Interviewer: The target is ribosome-binding factor A from a Gammaproteobacteria bacterium: MPKEFGRHERIAGSVQRGLAQLLSSEVNDPRVAGLTVTEVRVSSDCRHANVFVTKMTKATDQDIEDILEGIGRASGFLRSRLAKAMDLRRCPELHFEYDYNVQRASDLTALIDSVQPAEPESDG

The starting antibody Fv is: VH: QVQLQESGPGLVKPSETLSLTCTVSGGSISGYYWTWIRQPPGKGLEWIGYIGYGIITRYNPSLKSRVTISVDTSKSQFSLKLSSVTAADTAVYYCATPDSITFPPGYAASVWGHGTTVTVSS VL: DIQMTQSPSSVSASVGDRVTITCRASQGNYKRLAWYQQKPGKAPKLLIYAVDYLESGVPSRFSGSGSGTDFTLTISSLQPEDFATYYCQQLRVSSSTFGQGTKVEIK

Backbone model:
């Protein structure tokens, strides 16, 4: 019986939902305020989770560095709360990465506008 | 798995532009970082820069004024242009990328090309 | 400007020895630190990512540790194939930096 099929994907969904709730309600660090969890990938052995986060507004390189430091320092706390909230016996270790997809879409729009004959807006 | 192959001229004259291409095959690494790294003879590795998500570029501050990295998605290629070269730009040039299926993802280069030697000489 | 300082610059060791290589970053960057092995004439090979996670196919005698600005690669029992040059890399959003390298040589 293949007990491992879909297990890491199911855990990924639970982690994503749990982190979204915890980030909105239990983390007061201003560096992590306004973060969205966009994707969670869990290793096949379920010991590690890559957690992709983003701001829904444009972030500078320094903002992203600060975000990753703040949420990274909180990773143990978040993992402990996830394990309890979801009744997981082995909650994966959390590794955070910034998801550039929102910023990529914004930067592409700004590039397109910059080649137009009209005066482009420089604010992103 | 993703495979990378550098191509371009092995000899470039001083003051000219070094132009290299990296061909990407065997993978689906969309949305990731495409990196150039070089190694002068007998010396260590030097990060040149990357292009991420097709449009986000970051360059080594010491090279920034001379470097352009770009992507041609129709050819599955990304490229390096380094202008106004001198003998100090003689090196082996590598293209590299993180593998999207390993964990954690990030900027760590798990996949490398073989490297191509570029000599800057009159 | 970010600097990565590796030490030692070289180490002379015998098969079976425990080898420790350190990197110091001029600024901290949570868990975005990698280690590479390079043999002459070859591209570098990723060993360790995120400070302490082994890349697939890397022998368990390799391990990474550290936090803040100080990081360590350890080879617990040196093998003949481990004679190579090792590099650390810090991966910041705006830029990335390699250490200058540590050559591990046969004694």
């Amino acid at each position: 019986m293949p007990k491992e099929f879909g297990r890491h994907e199911r855990i990924a969904g639970s982690v994503q939902r749990g982190l979204a709730q915890l980030l909105s309600s239990e983390v007061n660090d201003p560096r992590v305020a306004g973060l969205t969890v966009t994707e969670v990938r869990v290793s096949s052995d379920c010991r590690h989770a890559n957690v992709f986060v983003t701001k829904m507004t444009k972030a500078t390189d320094q903002d992203i560095e600060d975000i990753l430091e703040g949420i990274g320092r909180a990773s143990g706390f978040l993992r402990s709360r996830l394990a309890k909230a979801m009744d997981l016996r082995r909650c994966p270790e959390l590794h955070f990465e910034y998801d550039y997809n929102v910023q990529r879409a914004s930067d592409l729009t700004a590039l397109i506008d910059s080649v137009q004959p009209a005066e482009p807006e420089s604010d992103g | 798995q993703v495979q990378l192959q550098e191509s371009g001229p092995g000899l470039v004259k001083p003051s000219e532009t070094l132009s290299l291409t990296c061909t990407v095959s065997g993978g689906s690494i969309s949305g990731y970082y495409w990196t150039w790294i070089r190694q002068p003879p007998g010396k260590g590795l030097e990060w040149i820069g990357y292009i991420g998500y097709g449009i986000i570029t970051r360059y080594n501050p010491s090279l920034k004024s001379r470097v352009t990295i770009s992507v041609d998605t129709s050819k599955s290629q990304f490229s390096l242009k380094l202008s106004s070269v001198t003998a100090a730009d003689t090196a082996v040039y590598y293209c590299a990328t993180p593998d999207s299926i390993t964990f954690p993802p990030g900027y760590a280069a798990s996949v490398w090309g073989h490297g191509t030697t570029v000599t800057v000489s009159s | 400007d970010i600097q990565m300082t590796q030490s030692p610059s070289s180490v002379s060791a015998s098969v079976g020895d425990r080898v420790t290589i350190t990197c110091r970053a001029s600024q901290g960057n949570y868990k975005r630190l990698a280690w590479y092995q390079q043999k002459p004439g070859k591209a570098p090979k990723l060993l360790i990512y995120a400070v302490d996670y082994l890349e697939s196919g890397v022998p368990s005698r390799f391990s990474g540790s550290g936090s803040g600005t100080d990081f360590t690669l350890t080879i617990s029992s040196l093998q003949p194939e481990d004679f190579a040059t090792y590099y650390c890399q810090q991966l910041r959003v705006s830029s990335s930096t390699f250490g200058q390298g540590t050559k591990v040589e046969i004694k």

Where do they meet?

Designer: All the structures and binding outcomes here come from computation, and none is measured. HC and LC mark the antibody's heavy and light chains, each numbered sequentially, and unprefixed residues are the target's. HC loops cover strand residues His48, Asn50 and His95 and the helix around Tyr100. LC loops reach Glu93 and the helix bearing Asp61 and Glu65.

Interviewer: What does the swap HC Gly52Asn do?

Designer: This CDR-H2 glycine has no lasting target contact. The mutant ranks higher and becomes the reference, the design that further swaps build on and are compared with. The asparagine makes no steady contact either, so its effect is probably indirect. HC Thr102 gains a backbone hydrogen bond to Asn50 and HC Phe103 reaches Val42, although some other contacts go.

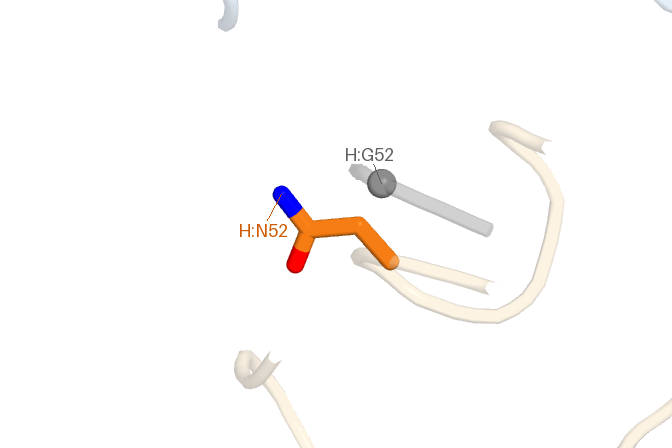
HC Gly52Asn has no target residue near enough to draw; close-ups show old side chains gray, new ones orange and target residues blue. Each close-up shows one of several predicted models, with close polar atoms joined by dashes; the text goes by what most predictions agree on, which may be fewer bonds.

Interviewer: What about HC Tyr107Lys with LC Asn29Arg and LC Tyr30Phe?

Designer: HC Tyr107 hydrogen-bonds to Glu97, LC Tyr30 rests on Gly72, and LC Asn29 has no regular partner. The combination is predicted to be very harmful. No reliable binding arrangement emerges, so contacts cannot explain the drop.

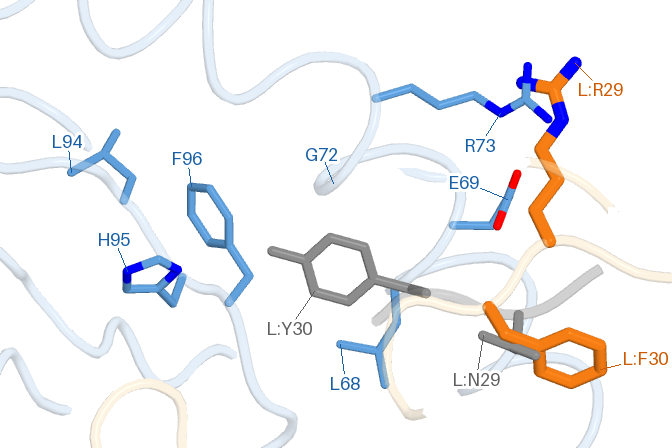
LC Tyr30Phe and LC Asn29Arg are overlaid on the reference pose near Glu69, Gly72 and Arg73.

Interviewer: And HC Pro104Met, HC Pro105Phe and HC Tyr107Leu?

Designer: In CDR-H3, HC Pro104 touches His95, HC Pro105 touches Asn50 and Glu97, and the tyrosine bonds to Glu97. This mutant ranks far lower and cannot be placed with confidence. The prolines may hold the loop's shape, but their role isn't separated from the tyrosine's.

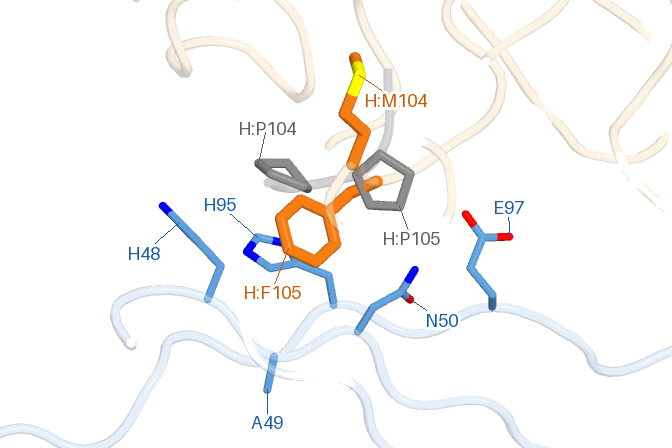
HC Pro104Met and HC Pro105Phe appear with Asn50, His95 and Glu97.

Interviewer: How does LC Ser94Gly fare?

Designer: The serine, in CDR-L3, sits against Asp61. Losing it is predicted to be harmful. Glycine only grazes Asp61, and HC Tyr107 lets go of Glu97, so a more flexible loop may unsettle the wider fit.

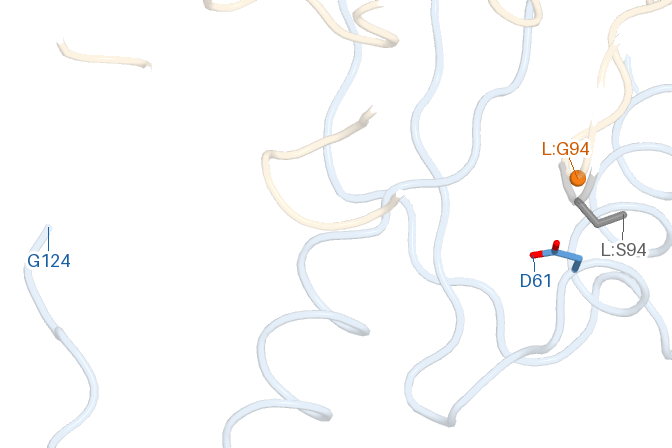
LC Ser94Gly is shown with Asp61 and Gly124.

Interviewer: What happens with HC Phe103Gln?

Designer: This CDR-H3 ring lies across Arg41, Val42, Ser43, His48 and Asn50. The mutant ranks lower, and its placement is uncertain. Although the patch is largely polar, glutamine probably cannot replace the ring's broad packing surface.

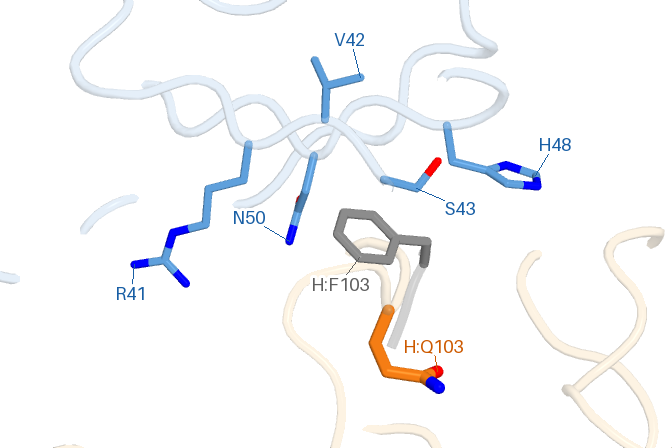
HC Phe103Gln is drawn among Arg41, Val42, Ser43, His48 and Asn50.

Interviewer: And LC Tyr30Val with LC Tyr53Gly?

Designer: The first tyrosine, in CDR-L1, covers Gly72, while the second, in CDR-L2, brushes His48, Glu93 and His95. Together the swaps rank much lower, with no dependable pose. Lost aromatic surface is a plausible cause, though either swap could be responsible.

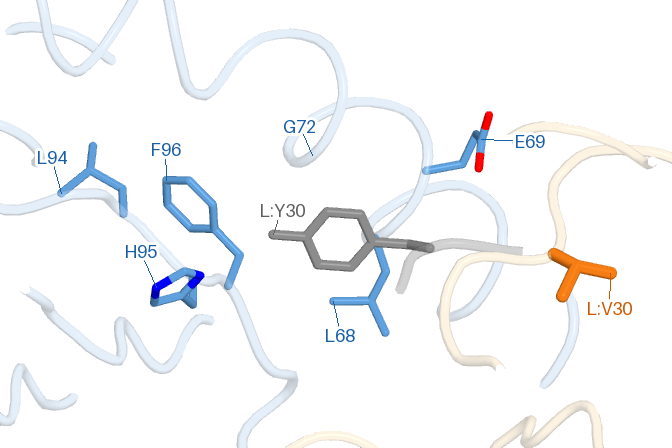
LC Tyr30Val is superimposed on the reference pose near Leu68, Glu69 and Gly72.

Interviewer: What of HC Pro104Ile, LC Arg92Pro and LC Val93Ile?

Designer: HC Pro104 meets His95, and LC Arg92 meets Glu65. LC Val93 nestles against Asp61, Ile64 and Glu65, with a backbone hydrogen bond to that glutamate. The set is predicted to be strongly harmful, and no convincing complex forms. Proline might distort CDR-L3, but that swap isn't isolated.

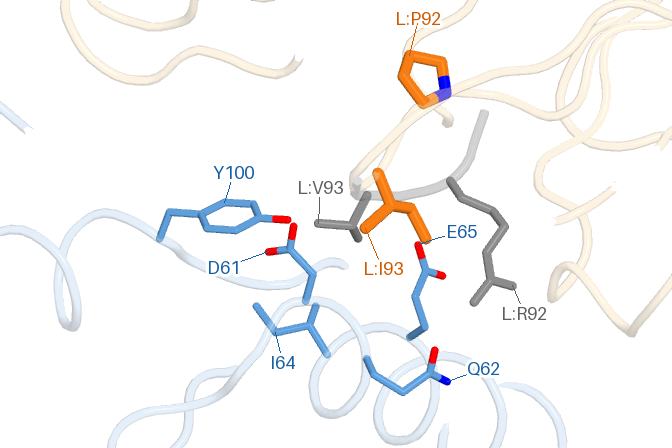
LC Arg92Pro and LC Val93Ile are laid onto the reference pose beside Asp61, Ile64 and Glu65.

Interviewer: How about HC Tyr53Arg with HC Gly54Ser?

Designer: In CDR-H2, the tyrosine only skims Asn101, and the glycine has no stable contact. This mutant ranks far higher and becomes the reference. The arginine forms a salt bridge with Glu39, despite the like charge of nearby Arg41. The serine hydrogen-bonds to Asn101 and makes a backbone bond to Arg104, while HC Gly106 gains one to Glu97. Giving an underused stretch polar partners probably helps, though neither swap can take sole credit.

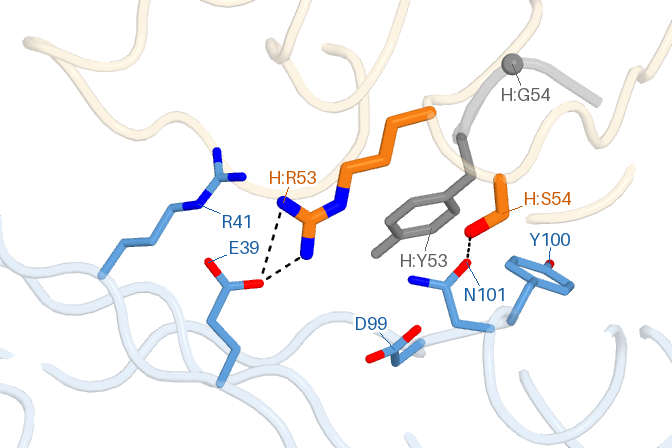
HC Tyr53Arg and HC Gly54Ser appear near Glu39, Arg41 and Asn101, with the old binder laid onto the new pose.

Interviewer: What do HC Tyr32Asn, HC Phe103Ile and LC Tyr30Asn do?

Designer: HC Tyr32, in CDR-H1, touches Phe52 and bonds to Tyr98's backbone. HC Phe103 covers Arg41 through Ser43 and Asn50, and LC Tyr30 spans Glu69, Gly72 and Arg73. The mutant ranks far lower. HC Asn32 holds no steady contact and HC Ile103 keeps only Asn50, while LC Asn30 touches Glu69 and bonds to Leu68's backbone. The smaller side chains seem to cover too little surface.

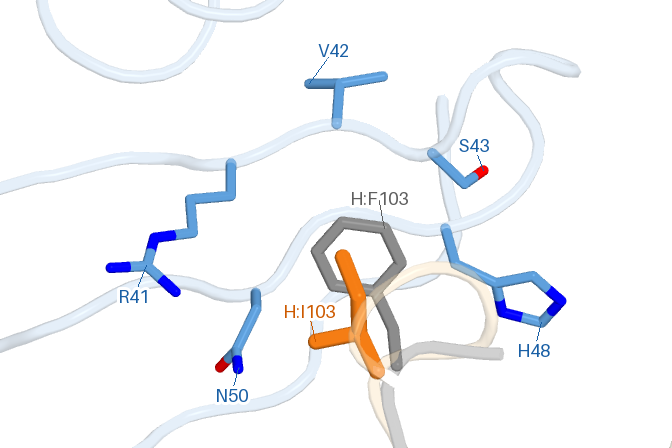
HC Phe103Ile is shown with Arg41, Val42, Ser43 and Asn50.

Interviewer: And HC Ile56Val?

Designer: This CDR-H2 isoleucine leans on Tyr100. The swap is predicted to be harmless, ranking about level, and the reference stays. Valine still reaches Tyr100, suggesting the extra carbon is dispensable.

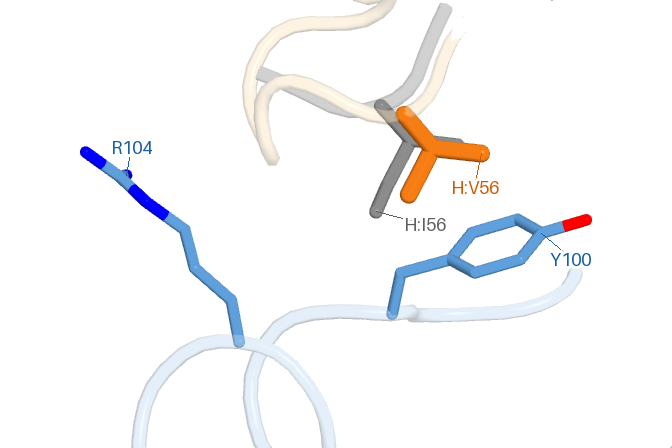
HC Ile56Val is drawn beside Tyr100 and Arg104.

Interviewer: What about HC Tyr32Met?

Designer: That is the tyrosine against Phe52 and Tyr98's backbone. Methionine ranks lower. It loses both contacts and scarcely reaches Arg41, so a flexible hydrophobic chain appears a poor substitute for a ring with a hydroxyl.

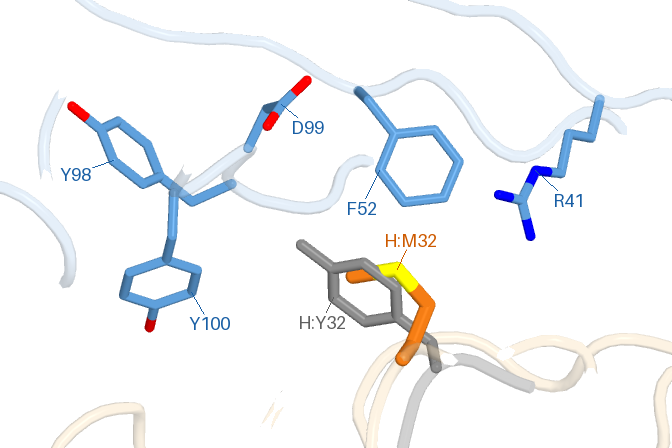
HC Tyr32Met appears with Arg41, Phe52 and Tyr98.

Interviewer: Suppose HC Ile56Val comes with LC Val51Ala and LC Tyr53Asn?

Designer: HC Ile56 touches Tyr100, and LC Val51 has no consistent partner. LC Tyr53 now lies against His48, Glu93 and His95, hydrogen-bonding to Glu93. The combination is predicted to be helpful, and all three swaps enter the reference. Valine keeps Tyr100, asparagine keeps the Glu93 bond, and alanine stays unengaged. HC Tyr32 gains Arg41 and HC Tyr33 gains Glu97. Since HC Ile56Val alone is neutral, the smaller CDR-L2 residues may be letting the heavy chain settle better.

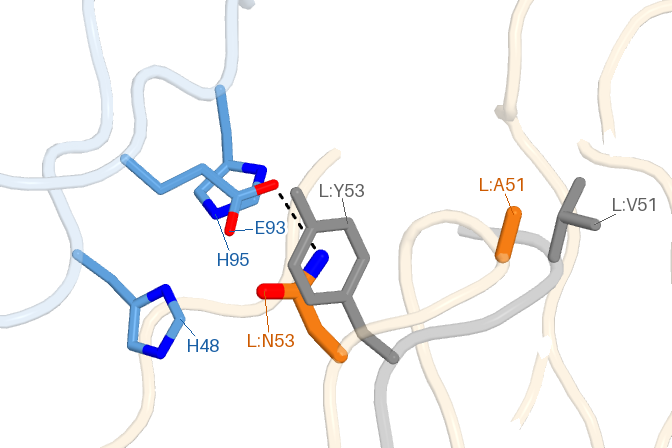
LC Tyr53Asn and LC Val51Ala are shown with His48, Glu93 and His95.

Interviewer: How do HC Arg53Leu and HC Arg58Met fare?

Designer: In this reference HC Arg53 sits near Arg41 without a steady Glu39 bridge, while HC Arg58 forms a salt bridge with Asp61. The pair is predicted to be very harmful. Leucine finds Tyr100, Asn101 and Arg104, and methionine still touches Asp61 but cannot pair with its charge. Packing apparently fails to make up for one or both positive charges.

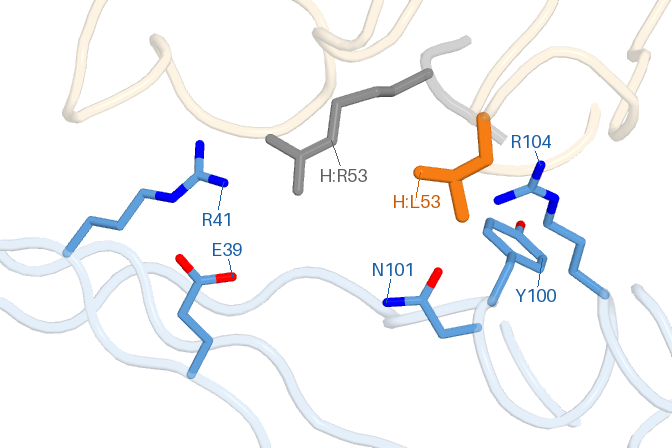
HC Arg53Leu is drawn with Glu39, Arg41, Tyr100, Asn101 and Arg104.

Interviewer: And HC Arg58Leu with LC Tyr30Leu?

Designer: The arginine pairs with Asp61, and the tyrosine covers Gly72 and Arg73, with a backbone bond to Glu69. This mutant ranks much lower and has no trustworthy pose. Losing the charge, the ring or both could account for it.

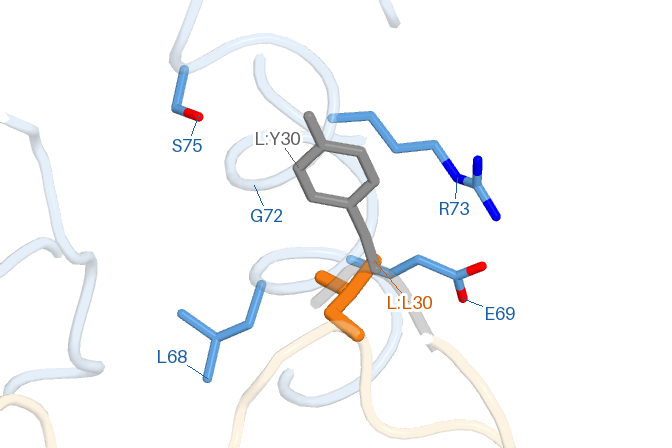
LC Tyr30Leu appears near Glu69, Gly72 and Arg73.

Interviewer: What does LC Arg92Ala do?

Designer: This arginine lies along Glu65 and forms a salt bridge with it. On its own, the swap ranks far lower. Alanine hardly reaches Glu65, and LC hydrogen bonds to Glu69 and Glu93 disappear. The arginine's length and charge probably anchor the light chain.

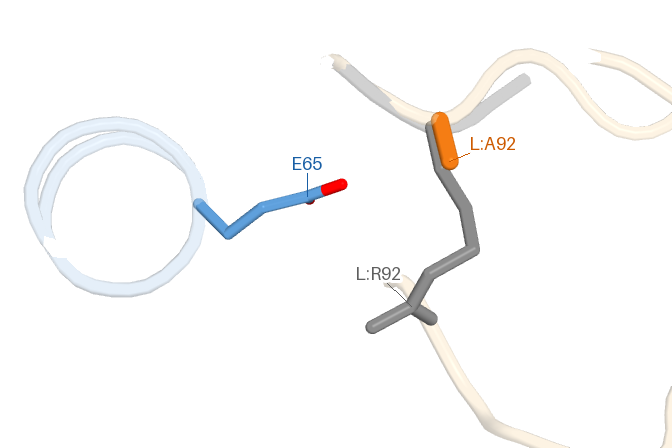
LC Arg92Ala is shown with Glu65.

Interviewer: Which design comes out best overall?

Designer: The one carrying HC Gly52Asn, HC Tyr53Arg, HC Gly54Ser, HC Ile56Val, LC Val51Ala and LC Tyr53Asn. It ranks far higher than the start, with a confidently predicted interface.

Its sequence is: VH: QVQLQESGPGLVKPSETLSLTCTVSGGSISGYYWTWIRQPPGKGLEWIGYINRSIVTRYNPSLKSRVTISVDTSKSQFSLKLSSVTAADTAVYYCATPDSITFPPGYAASVWGHGTTVTVSS VL: DIQMTQSPSSVSASVGDRVTITCRASQGNYKRLAWYQQKPGKAPKLLIYAADNLESGVPSRFSGSGSGTDFTLTISSLQPEDFATYYCQQLRVSSSTFGQGTKVEIK

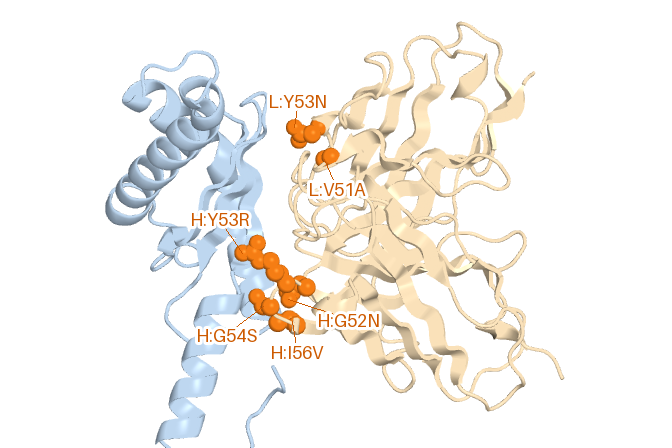
The whole complex shows the target pale blue, the binder pale orange and side chains changed from the start as orange spheres.

Interviewer: So what does this target want from a binder?

Designer: The predictions favor positive charge facing the acidic helix: LC Arg92 at Glu65 most clearly, and probably HC Arg58 at Asp61. They favor aromatics on the strands, with HC Phe103 across Arg41 to Ser43 and HC Tyr32 against Phe52. LC Tyr30 at Gly72 also looks worth keeping, though it only ever changes alongside other residues.

In CDR-H2 they favor HC Asn52 and the polar pair HC Arg53 and HC Ser54, with either valine or isoleucine against Tyr100. CDR-L2 accommodates smaller residues in a design that keeps the Glu93 bond. They argue against removing those arginines, replacing the HC rings on the strands, putting glycine at LC 94 or, less certainly, combining swaps that add or remove prolines in CDR-H3 and CDR-L3.